# Mutating a nanobody against a hemerythrin-like protein

The target is a hemerythrin-like domain-containing protein from Pedobacter: MTTTIEDNALHTELQELYLITKQWSADLKFISDETDILKKLTHQPLEPEIKEKHAVLFNTLEQQHSKLKLQVVHLLKKLAPLTYEPIKEIKLSLIEEHQLLKREMEEIMLAFHATKNKLLTHIPGK

The starting nanobody, numbered sequentially along its chain, is: QVQLQESGGGLVQPGGSLRLSCAASGTDFRLLVLGWYRQAPGKERELVASISSSGITNYAESVEGRFTISRDNVKNTLYLQMNSLKPEDTAMYYCRDFLEDSWGQGTQVTVSS

Predicted starting complex, target first:
């Protein structure tokens, strides 16, 4: 019977999922802070079409961020108690939720970088 | 670089429906932030709807409830479903990619009895 070895492996896996999810919370805070800085750096009189482009890019990034922040907080609340309690298995639905959020975190990081690069290129109207 | 091509415009009676399409090529469509604009004769071009890479949508007040923007990341195509069309919706409609500043050539929508 290898229950103690399996319990250690399960707790190690849960701890890794938990720590990764905590890092995502920090990544989202980084994105929020950088977005606020970008808003300040791009706050100036602009042609209406450029101003509208900036608003679209900021609004979509911020809405994506808000949605994802709630999902990360929800997953943290699920994971935290499992790191300290006796466990027999990790549910597949929890693994699938974590994998989904991983993909969404990668997507928002790409969207953030694309938005930042575009906004820092101050190209007046076309 | 992104290339965009609109289609689906035409003549329709008030109260009718049209579905516009915008085929995209030249980049990873999934990452694009996309929108539909329109320009009526003698007026400035205006944003009608936008959709983010994650599917978050926003609409101009004048079309909310009547128009629906959507994207198909398998077919690399942006759509605008236009219902309950009014004569004031008559315009040239353009799709736009906000990240690469690409525009399509436009498709004409005419709402007339």
């Amino acid at each position: 019977m290898t229950t103690t070895i399996e319990d250690n492996a399960l707790h190690t896996e849960l701890q890794e999922l938990y720590l990764i999810t905590k890092q995502w919370s920090a990544d989202l805070k980084f994105i929020s802070d950088e977005t606020d800085i970008l808003k300040k750096l791009t706050h100036q009189p602009l042609e209406p079409e450029i101003k509208e482009k900036h608003a679209v890019l900021f609004n979509t990034l911020e809405q994506q961020h808000s949605k994802l922040k709630l999902q990360v907080v929800h997953l943290l609340k699920k994971l935290a108690p499992l790191t300290y309690e006796p466990i027999k298995e990790i549910k597949l639905s929890l693994i699938e939720e974590h994998q989904l959020l991983k993909r969404e975190m990668e997507e928002i990081m790409l969207a953030f970088h694309a938005t930042k690069n575009k906004l820092l290129t101050h190209i007046p109207g076309k | 670089q992104v290339q965009l091509q609109e289609s689906g415009g035409g003549l329709v009676q008030p109260g009718g429906s049209l579905r516009l399409s915008c085929a995209a090529s030249g980049t990873d469509f999934r990452l694009l932030v996309l929108g539909w604009y329109r320009q009526a004769p003698g007026k400035e071009r205006e944003l009608v709807a936008s959709i983010s890479s994650s599917g978050i949508t926003n609409y101009a007040e004048s079309v909310e409830g009547r128009f629906t923007i959507s994207r198909d990341n398998v077919k690399n195509t942006l759509y605008l479903q236009m219902n309950s069309l009014k004569p004031e919706d008559t315009a040239m409609y353009y799709c736009r990619d906000f990240l690469e500043d690409s525009w399509g050539q436009g498709t004409q929508v005419t709402v007339s009895s």

All structures and outcomes here are computed predictions, and none has been measured in the laboratory.

## 1. Ser54 to Leu, Phe98 to Leu

The binder's Ser54, in CDR2, rests on target Gln64, while its Phe98, in CDR3, covers target Lys53, Val56 and Leu57. What is the expected affinity change when both become Leu?

A large decrease, so the starting design remains the reference, the best design so far. No reliable binding pose emerges, and the two mutations' effects cannot be separated here.

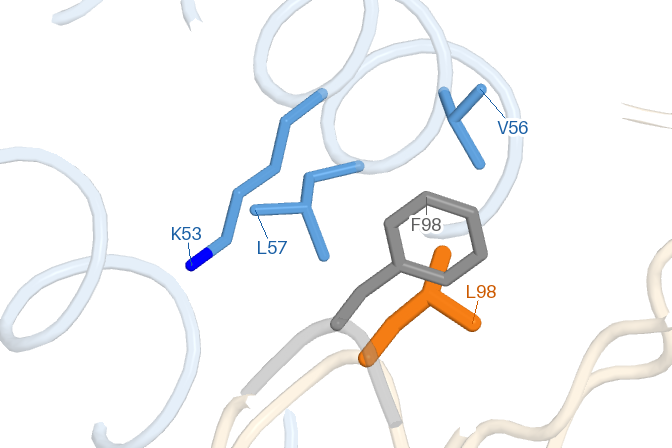
Phe98 to Leu, with the old side chain gray, the new one orange, and target Lys53, Val56 and Leu57 blue. Dashes in these pictures mark polar contacts in a single prediction; the description keeps to bonds found in a majority of the models.

## 2. Ser52 to Gly, Arg96 to Pro, Phe98 to Leu

Ser52 in CDR2 lies against target Thr60. In CDR3, Arg96 grazes target Glu49 and Lys53, and Phe98 covers target Lys53, Val56 and Leu57. Where does a variant with Gly52, Pro96 and Leu98 stand relative to the reference?

Far behind in predicted binding. It cannot be placed on the target with confidence, so no contacts explain the loss.

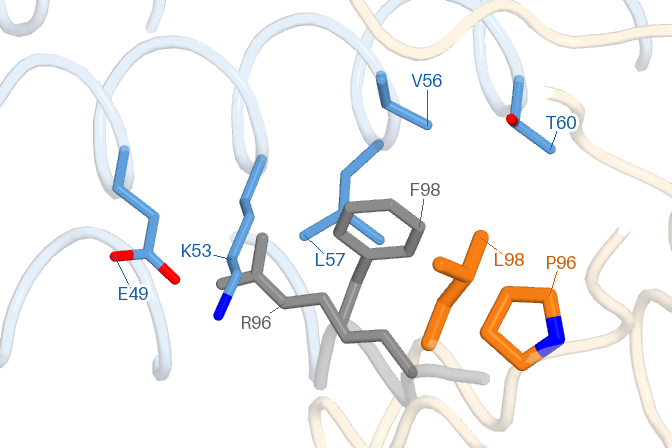
Phe98 to Leu and Arg96 to Pro, near target Glu49, Lys53, Val56 and Leu57.

## 3. Phe98 to Leu

How does binding shift if the only mutation is binder Phe98 to Leu, replacing the ring that lies on target Lys53, Val56 and Leu57?

It is predicted to shift sharply downward, with no dependable pose. This mutation alone is enough to undo the starting design, perhaps because Leu cannot cover the same surface with the loops arranged as they are.

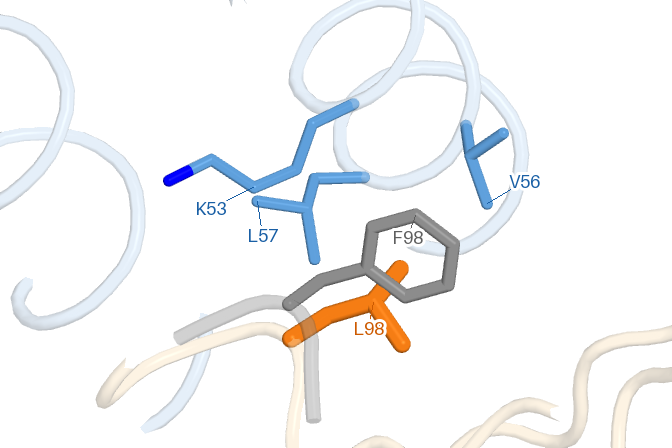
Phe98 to Leu, beside target Lys53, Val56 and Leu57.

## 4. Ser50 to Ile

Ser50 in CDR2 just brushes target Val56. How would you describe the impact of Ser50 to Ile on binding?

Strongly negative, according to the prediction. The variant has no convincing pose; a bulky, branched side chain may not fit where Ser does.

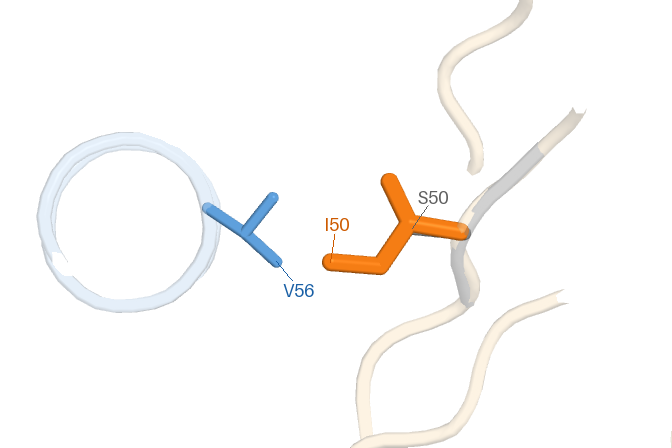
Ser50 to Ile, overlaid on the earlier pose beside target Val56.

## 5. Ser53 to Gly, Ser54 to Phe, Leu99 to Ile

In CDR2, Ser53 skims target Gln64 and Ala111, and Ser54 rests on that Gln64. Leu99 in CDR3 meets target Leu57 and Ala114. What affinity change is expected with Gly53, Phe54 and Ile99?

An increase, and this variant becomes the reference. Phe54 reaches target Gln64, Glu107, Ile108 and Ala111, and binder Ile56 gains target Thr60. Gly53 makes no steady contact and Ile99 only light ones. A hydrophobic group bridging two target helices plausibly helps, though no mutation is isolated.

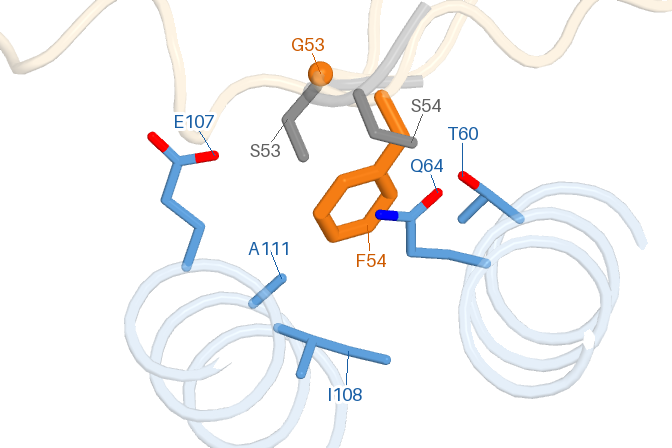
Ser54 to Phe and Ser53 to Gly, with target Gln64, Glu107, Ile108 and Ala111.

## 6. Arg96 to Lys, Phe98 to Glu

Binder Arg96 sits near the like charge of target Lys53, and binder Phe98 leans on target Lys53 and Val56. Where do Lys96 and Glu98 leave the design?

Far behind the reference in computed binding, without a trustworthy pose. Lys retains the positive charge, and Glu probably pays a price for burying a carboxylate where a nonpolar ring sits.

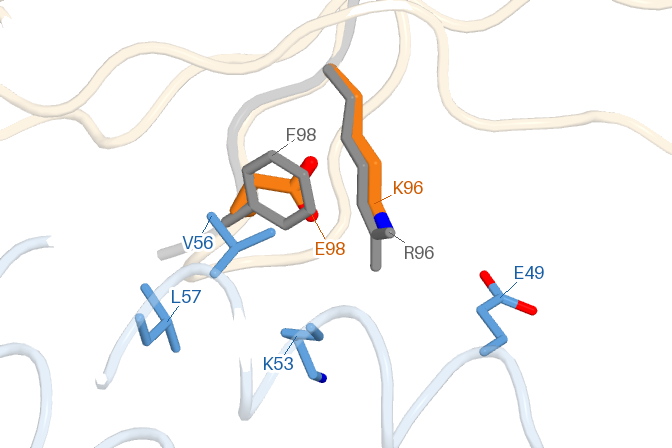
Phe98 to Glu and Arg96 to Lys, overlaid on the earlier pose with target Glu49, Lys53, Val56 and Leu57.

## 7. Arg30 to Lys, Ser52 to Asn, Asp101 to Lys

Arg30 in CDR1 forms a salt bridge with target Glu107, Ser52 in CDR2 touches target Thr60, and Asp101 in CDR3 pairs with target Lys53 and Lys118. Does binding shift with Lys30, Asn52 and Lys101?

Modelled binding shifts steeply downward, and the pose is uncertain. Reversing a charge beside two target lysines is a likely cause, but the other mutations may contribute.

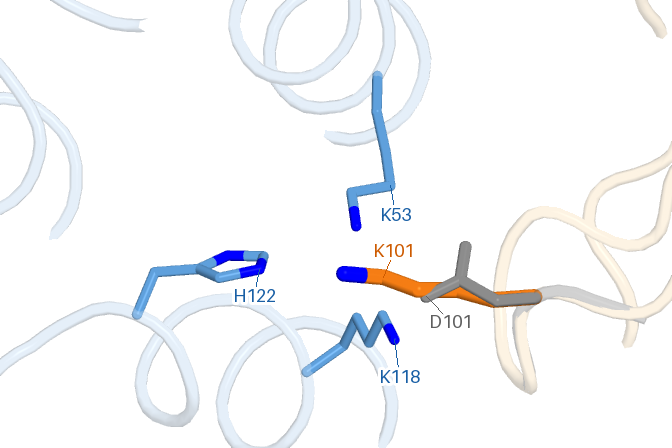
Asp101 to Lys, overlaid on the earlier pose with target Lys53, Lys118 and His122.

## 8. Phe54 to Tyr, Phe98 to Tyr

Binder Phe54 contacts target Gln64, Glu107, Ile108 and Ala111, while binder Phe98 contacts target Lys53 and Val56. What is the impact of changing both to Tyr?

Very negative in the prediction, which yields no settled pose. Each ring gains only a hydroxyl, suggesting that at least one site lacks room or a hydrogen-bond partner for it.

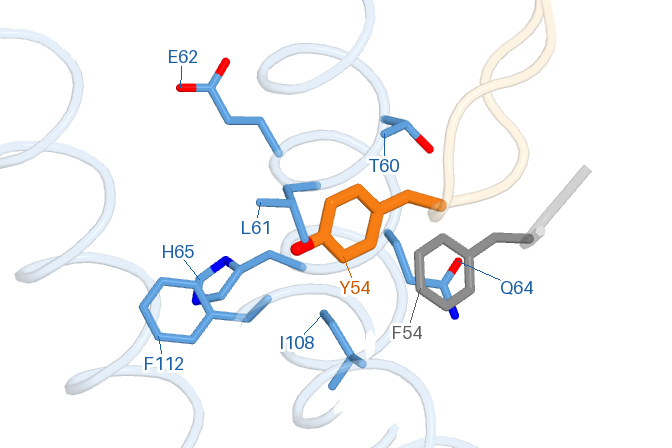
Phe54 to Tyr, overlaid on the earlier pose with target Leu61, Gln64, His65, Ile108 and Phe112.

## 9. Val33 to Ile, Ser50 to Gly

Val33 in CDR1 sits against target Leu57, and Ser50 in CDR2 grazes target Val56. What affinity change is expected with Ile33 and Gly50?

A large decrease, with no credible placement on the target. Ile might crowd a snug contact, or Gly might loosen the strand leading into CDR2.

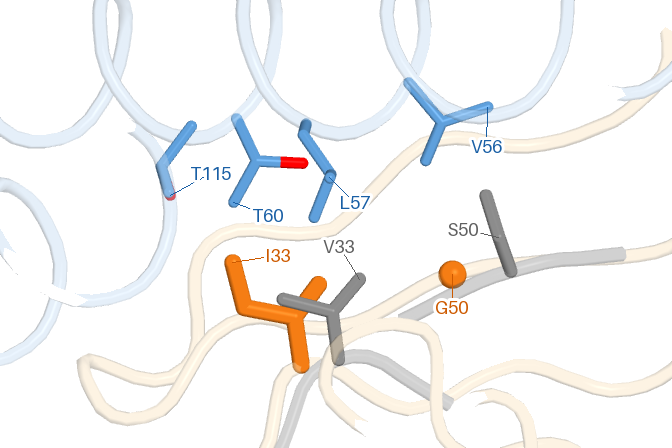
Val33 to Ile and Ser50 to Gly, with target Val56, Leu57, Thr60 and Thr115.

## 10. Ser52 to Gly

Binder Ser52 presses against target Thr60. Where does the Ser52 to Gly variant stand?

Ahead in predicted binding, making it the new reference. Gly52 hardly meets target Thr60, and binder Ile56 loses that contact. Binder Phe54 gives up target Ala111 but gains Lys67, Leu68 and Glu104. Removing the side chain seems to let CDR2 settle differently against the helices.

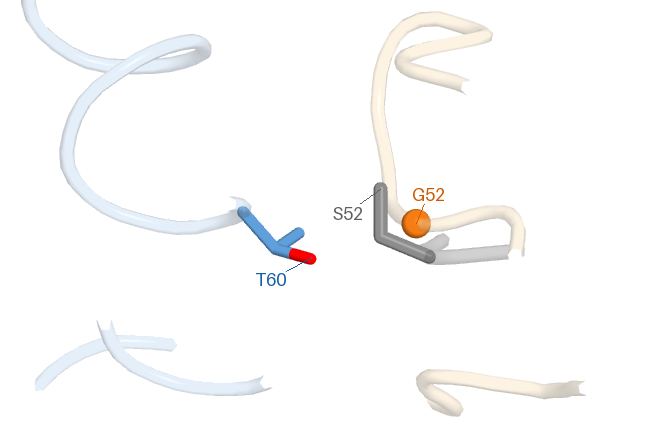
Ser52 to Gly, beside target Thr60.

## 11. Gly53 to Ser, Phe54 to Leu

Binder Gly53 skims target Thr60 and Gln64, while binder Phe54 spans target Gln64, Lys67, Leu68, Glu104, Glu107 and Ile108. How does binding shift with Ser53 and Leu54?

Upward in the prediction, and both mutations carry forward. Each residue makes a backbone hydrogen bond with target Gln64, and Leu54 nestles against target Gln64, Leu68, Glu107 and Ile108. Binder Asn58 gains a hydrogen bond to target Gln63 and binder Ile56 reaches target Lys67, although framework Leu47 leaves target Glu52. The smaller Leu may let the loop approach closely enough for these bonds.

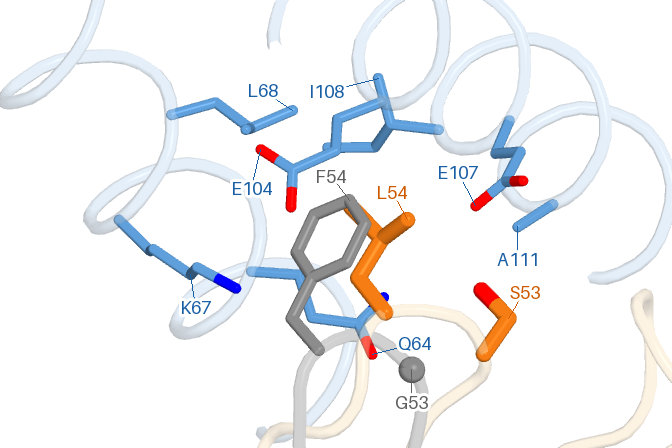
Phe54 to Leu and Gly53 to Ser, with target Gln64, Lys67, Leu68, Glu107 and Ile108.

## 12. Phe98 to Gly, Ile99 to Leu

Binder Phe98 covers target Lys53, Val56 and Leu57, and binder Ile99 lightly touches target Leu57, Ala114, Thr115 and Lys118. How would you describe the impact of Gly98 with Leu99?

Severely negative for predicted binding, leaving no reliable pose. Gly removes a hydrophobic contact and adds flexibility, which could explain the loss, though Leu99 may share the blame.

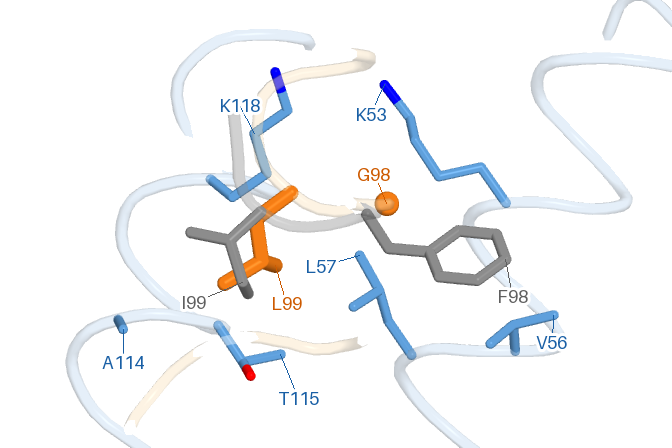
Ile99 to Leu and Phe98 to Gly, overlaid on the earlier pose with target Lys53, Leu57, Ala114 and Lys118.

## 13. Gly52 to Ser

Binder Gly52 only brushes target Thr60 and Gln64. What is the expected affinity change on restoring Ser?

A large decrease. Ser52 presses on both residues, and binder Asp101 gains packing against target Lys118. However, binder Ser53 and Leu54 lose their backbone hydrogen bonds with target Gln64, and Leu54 loses target Ile108. Even this small side chain appears to prop the loop away from the target.

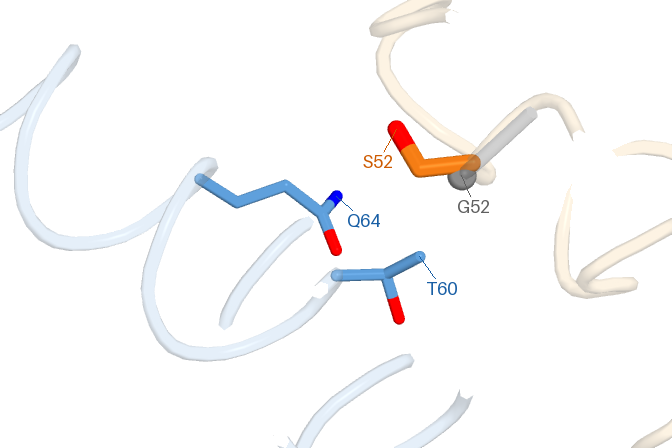
Gly52 to Ser, beside target Thr60 and Gln64.

## 14. Ile56 to Leu

Ile56 in CDR2 lies along target Gln63, Gln64 and Lys67. Where does the Ile56 to Leu variant stand?

About level with the reference in computed binding, so Ile stays. Leu keeps the same partners, suggesting that either shape fits. Elsewhere, binder Ile99 gains target Ala114 and Thr115, while binder Leu54 loses target Glu107.

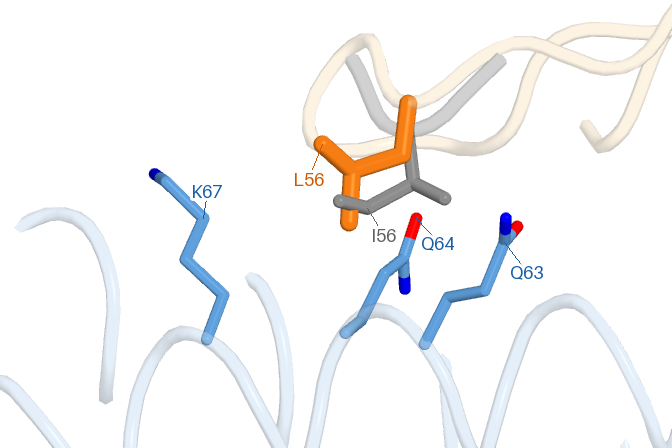
Ile56 to Leu, with target Gln63, Gln64 and Lys67.

## 15. Arg96 to Pro, Phe98 to Leu

Binder Arg96 grazes target Lys53, and binder Phe98 covers target Lys53, Val56 and Leu57. How does binding shift, if at all, with Pro96 and Leu98?

It is predicted to shift upward, and this variant becomes the reference. Both new residues meet target Lys53, and Leu98 retains target Leu57. In CDR1, Arg30 gains a salt bridge to target Glu107, Leu31 reaches target Ala111 and Val33 reaches target Leu61. Binder Asp101 loses its bridge to target Lys53.

Pro removes a positive charge near that lysine and may shape CDR3 to suit Leu. Context evidently matters: the second variant has this same pair and differs only in having Ser54 and Leu99.

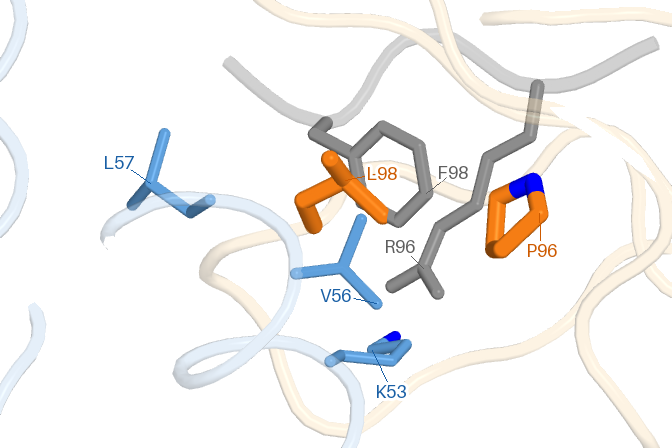
Phe98 to Leu and Arg96 to Pro, with target Lys53, Val56 and Leu57.

## 16. Ile56 to Leu, Leu98 to Ile

Binder Ile56 contacts target Gln63, Gln64 and Lys67, and binder Leu98 contacts target Lys53 and Leu57. What is the impact of Leu56 together with Ile98?

Strongly negative, as modelled. Leu56 loses target Lys67 and Ile98 loses target Leu57. Framework Tyr37 loses its hydrogen bond and packing with target Glu52, and binder Pro96 leaves target Lys53, although binder Asp101 regains its bridge there. Since Leu56 alone is about neutral in an earlier reference, Ile98, which branches close to the backbone, is the likelier cause.

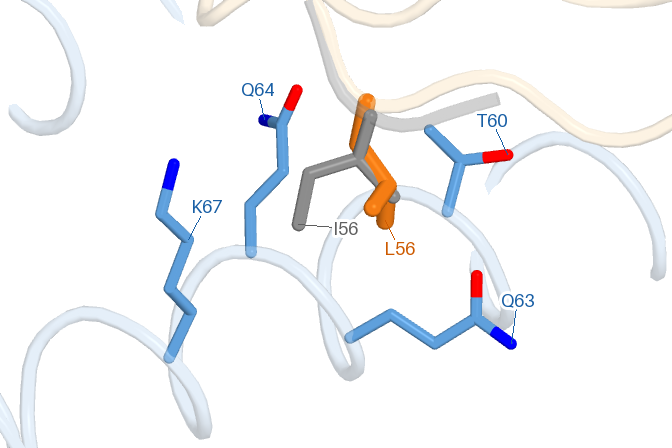
Ile56 to Leu, with target Thr60, Gln63, Gln64 and Lys67.

## 17. Leu54 to Gly, Ile99 to Leu

Binder Leu54 touches target Gln64, Leu68, Glu104, Glu107 and Ile108, while binder Ile99 now touches target Leu57, Lys118, Leu119 and His122. They make backbone hydrogen bonds with target Gln64 and His54, respectively. What affinity change is expected with Gly54 and Leu99?

A large decrease, with no dependable pose. Gly probably strips CDR2 of its hydrophobic anchor, and Leu may fit the CDR3 site less well.

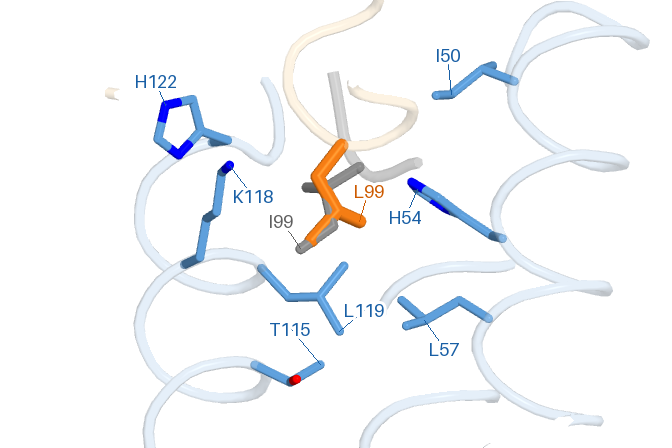
Ile99 to Leu, overlaid on the earlier pose with target His54, Leu57, Lys118, Leu119 and His122.

## 18. Pro96 to Val

Binder Pro96 rests against target Lys53. Where does the Pro96 to Val variant stand?

Far behind the reference in predicted binding. Val96 has no steady target contact, binder Leu31 loses target Ala111, and binder Val33 loses target Thr60 and Leu61. New contacts from binder Leu54, Ile99 and Asp101 do not compensate. Val is also uncharged, so Pro's contribution probably involves its ring and constrained backbone.

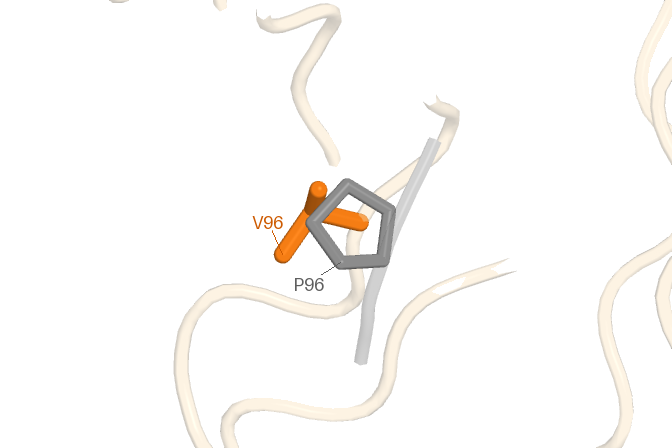
Pro96 to Val, with the old binder overlaid on the new pose and no target residue near enough to draw.

## What does this target want from a binder?

The best design is variant 15, predicted to bind far better than the start: QVQLQESGGGLVQPGGSLRLSCAASGTDFRLLVLGWYRQAPGKERELVASIGSLGITNYAESVEGRFTISRDNVKNTLYLQMNSLKPEDTAMYYCPDLIEDSWGQGTQVTVSS

It carries Ser52 to Gly, Ser54 to Leu, Arg96 to Pro, Phe98 to Leu and Leu99 to Ile.

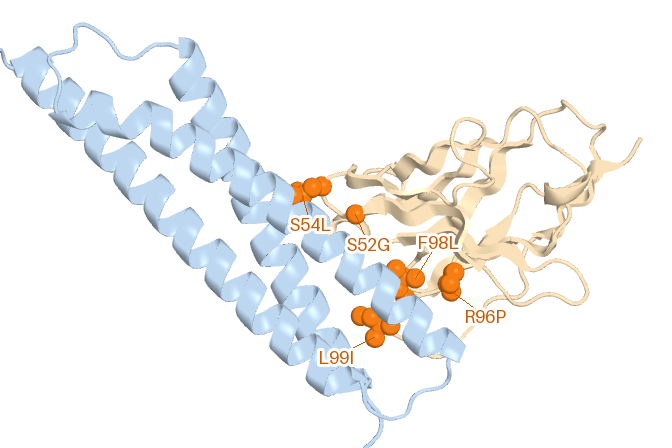
The final complex, with the target pale blue, the binder pale orange and side chains that differ from the start as orange spheres.

In CDR2, the predictions favor a close approach to the helices: Gly at 52, backbone hydrogen bonds from Ser53 and Leu54 to target Gln64, and a hydrophobic side chain at 54 reaching target Leu68 and Ile108. Binder position 56 appears to accept Ile or Leu.

In CDR3, they favor Pro96 with Leu98 against target Lys53 and Leu57, and Ile99 between target Leu57 and Leu119. These choices are interdependent, since the Pro96 and Leu98 pair fares well only in the presence of binder Leu54 and Ile99 among the variants tried.

Around this core, binder Leu31 and Val33 supply nonpolar contacts, and framework Tyr37 and Trp103 hydrogen-bond to target Glu52 and Glu49. Binder Arg30, Arg45 and Asp97 complement the charges of target Glu107, Glu49 and Lys118, respectively.

The predictions argue against Ile at binder position 50, restoring Ser at 52 and replacing Pro96 with Val. Less certainly, because the mutations come in combinations, they disfavor Gly or Tyr at 54; Gly, Glu, Tyr or Ile at 98; and a positive charge at 101.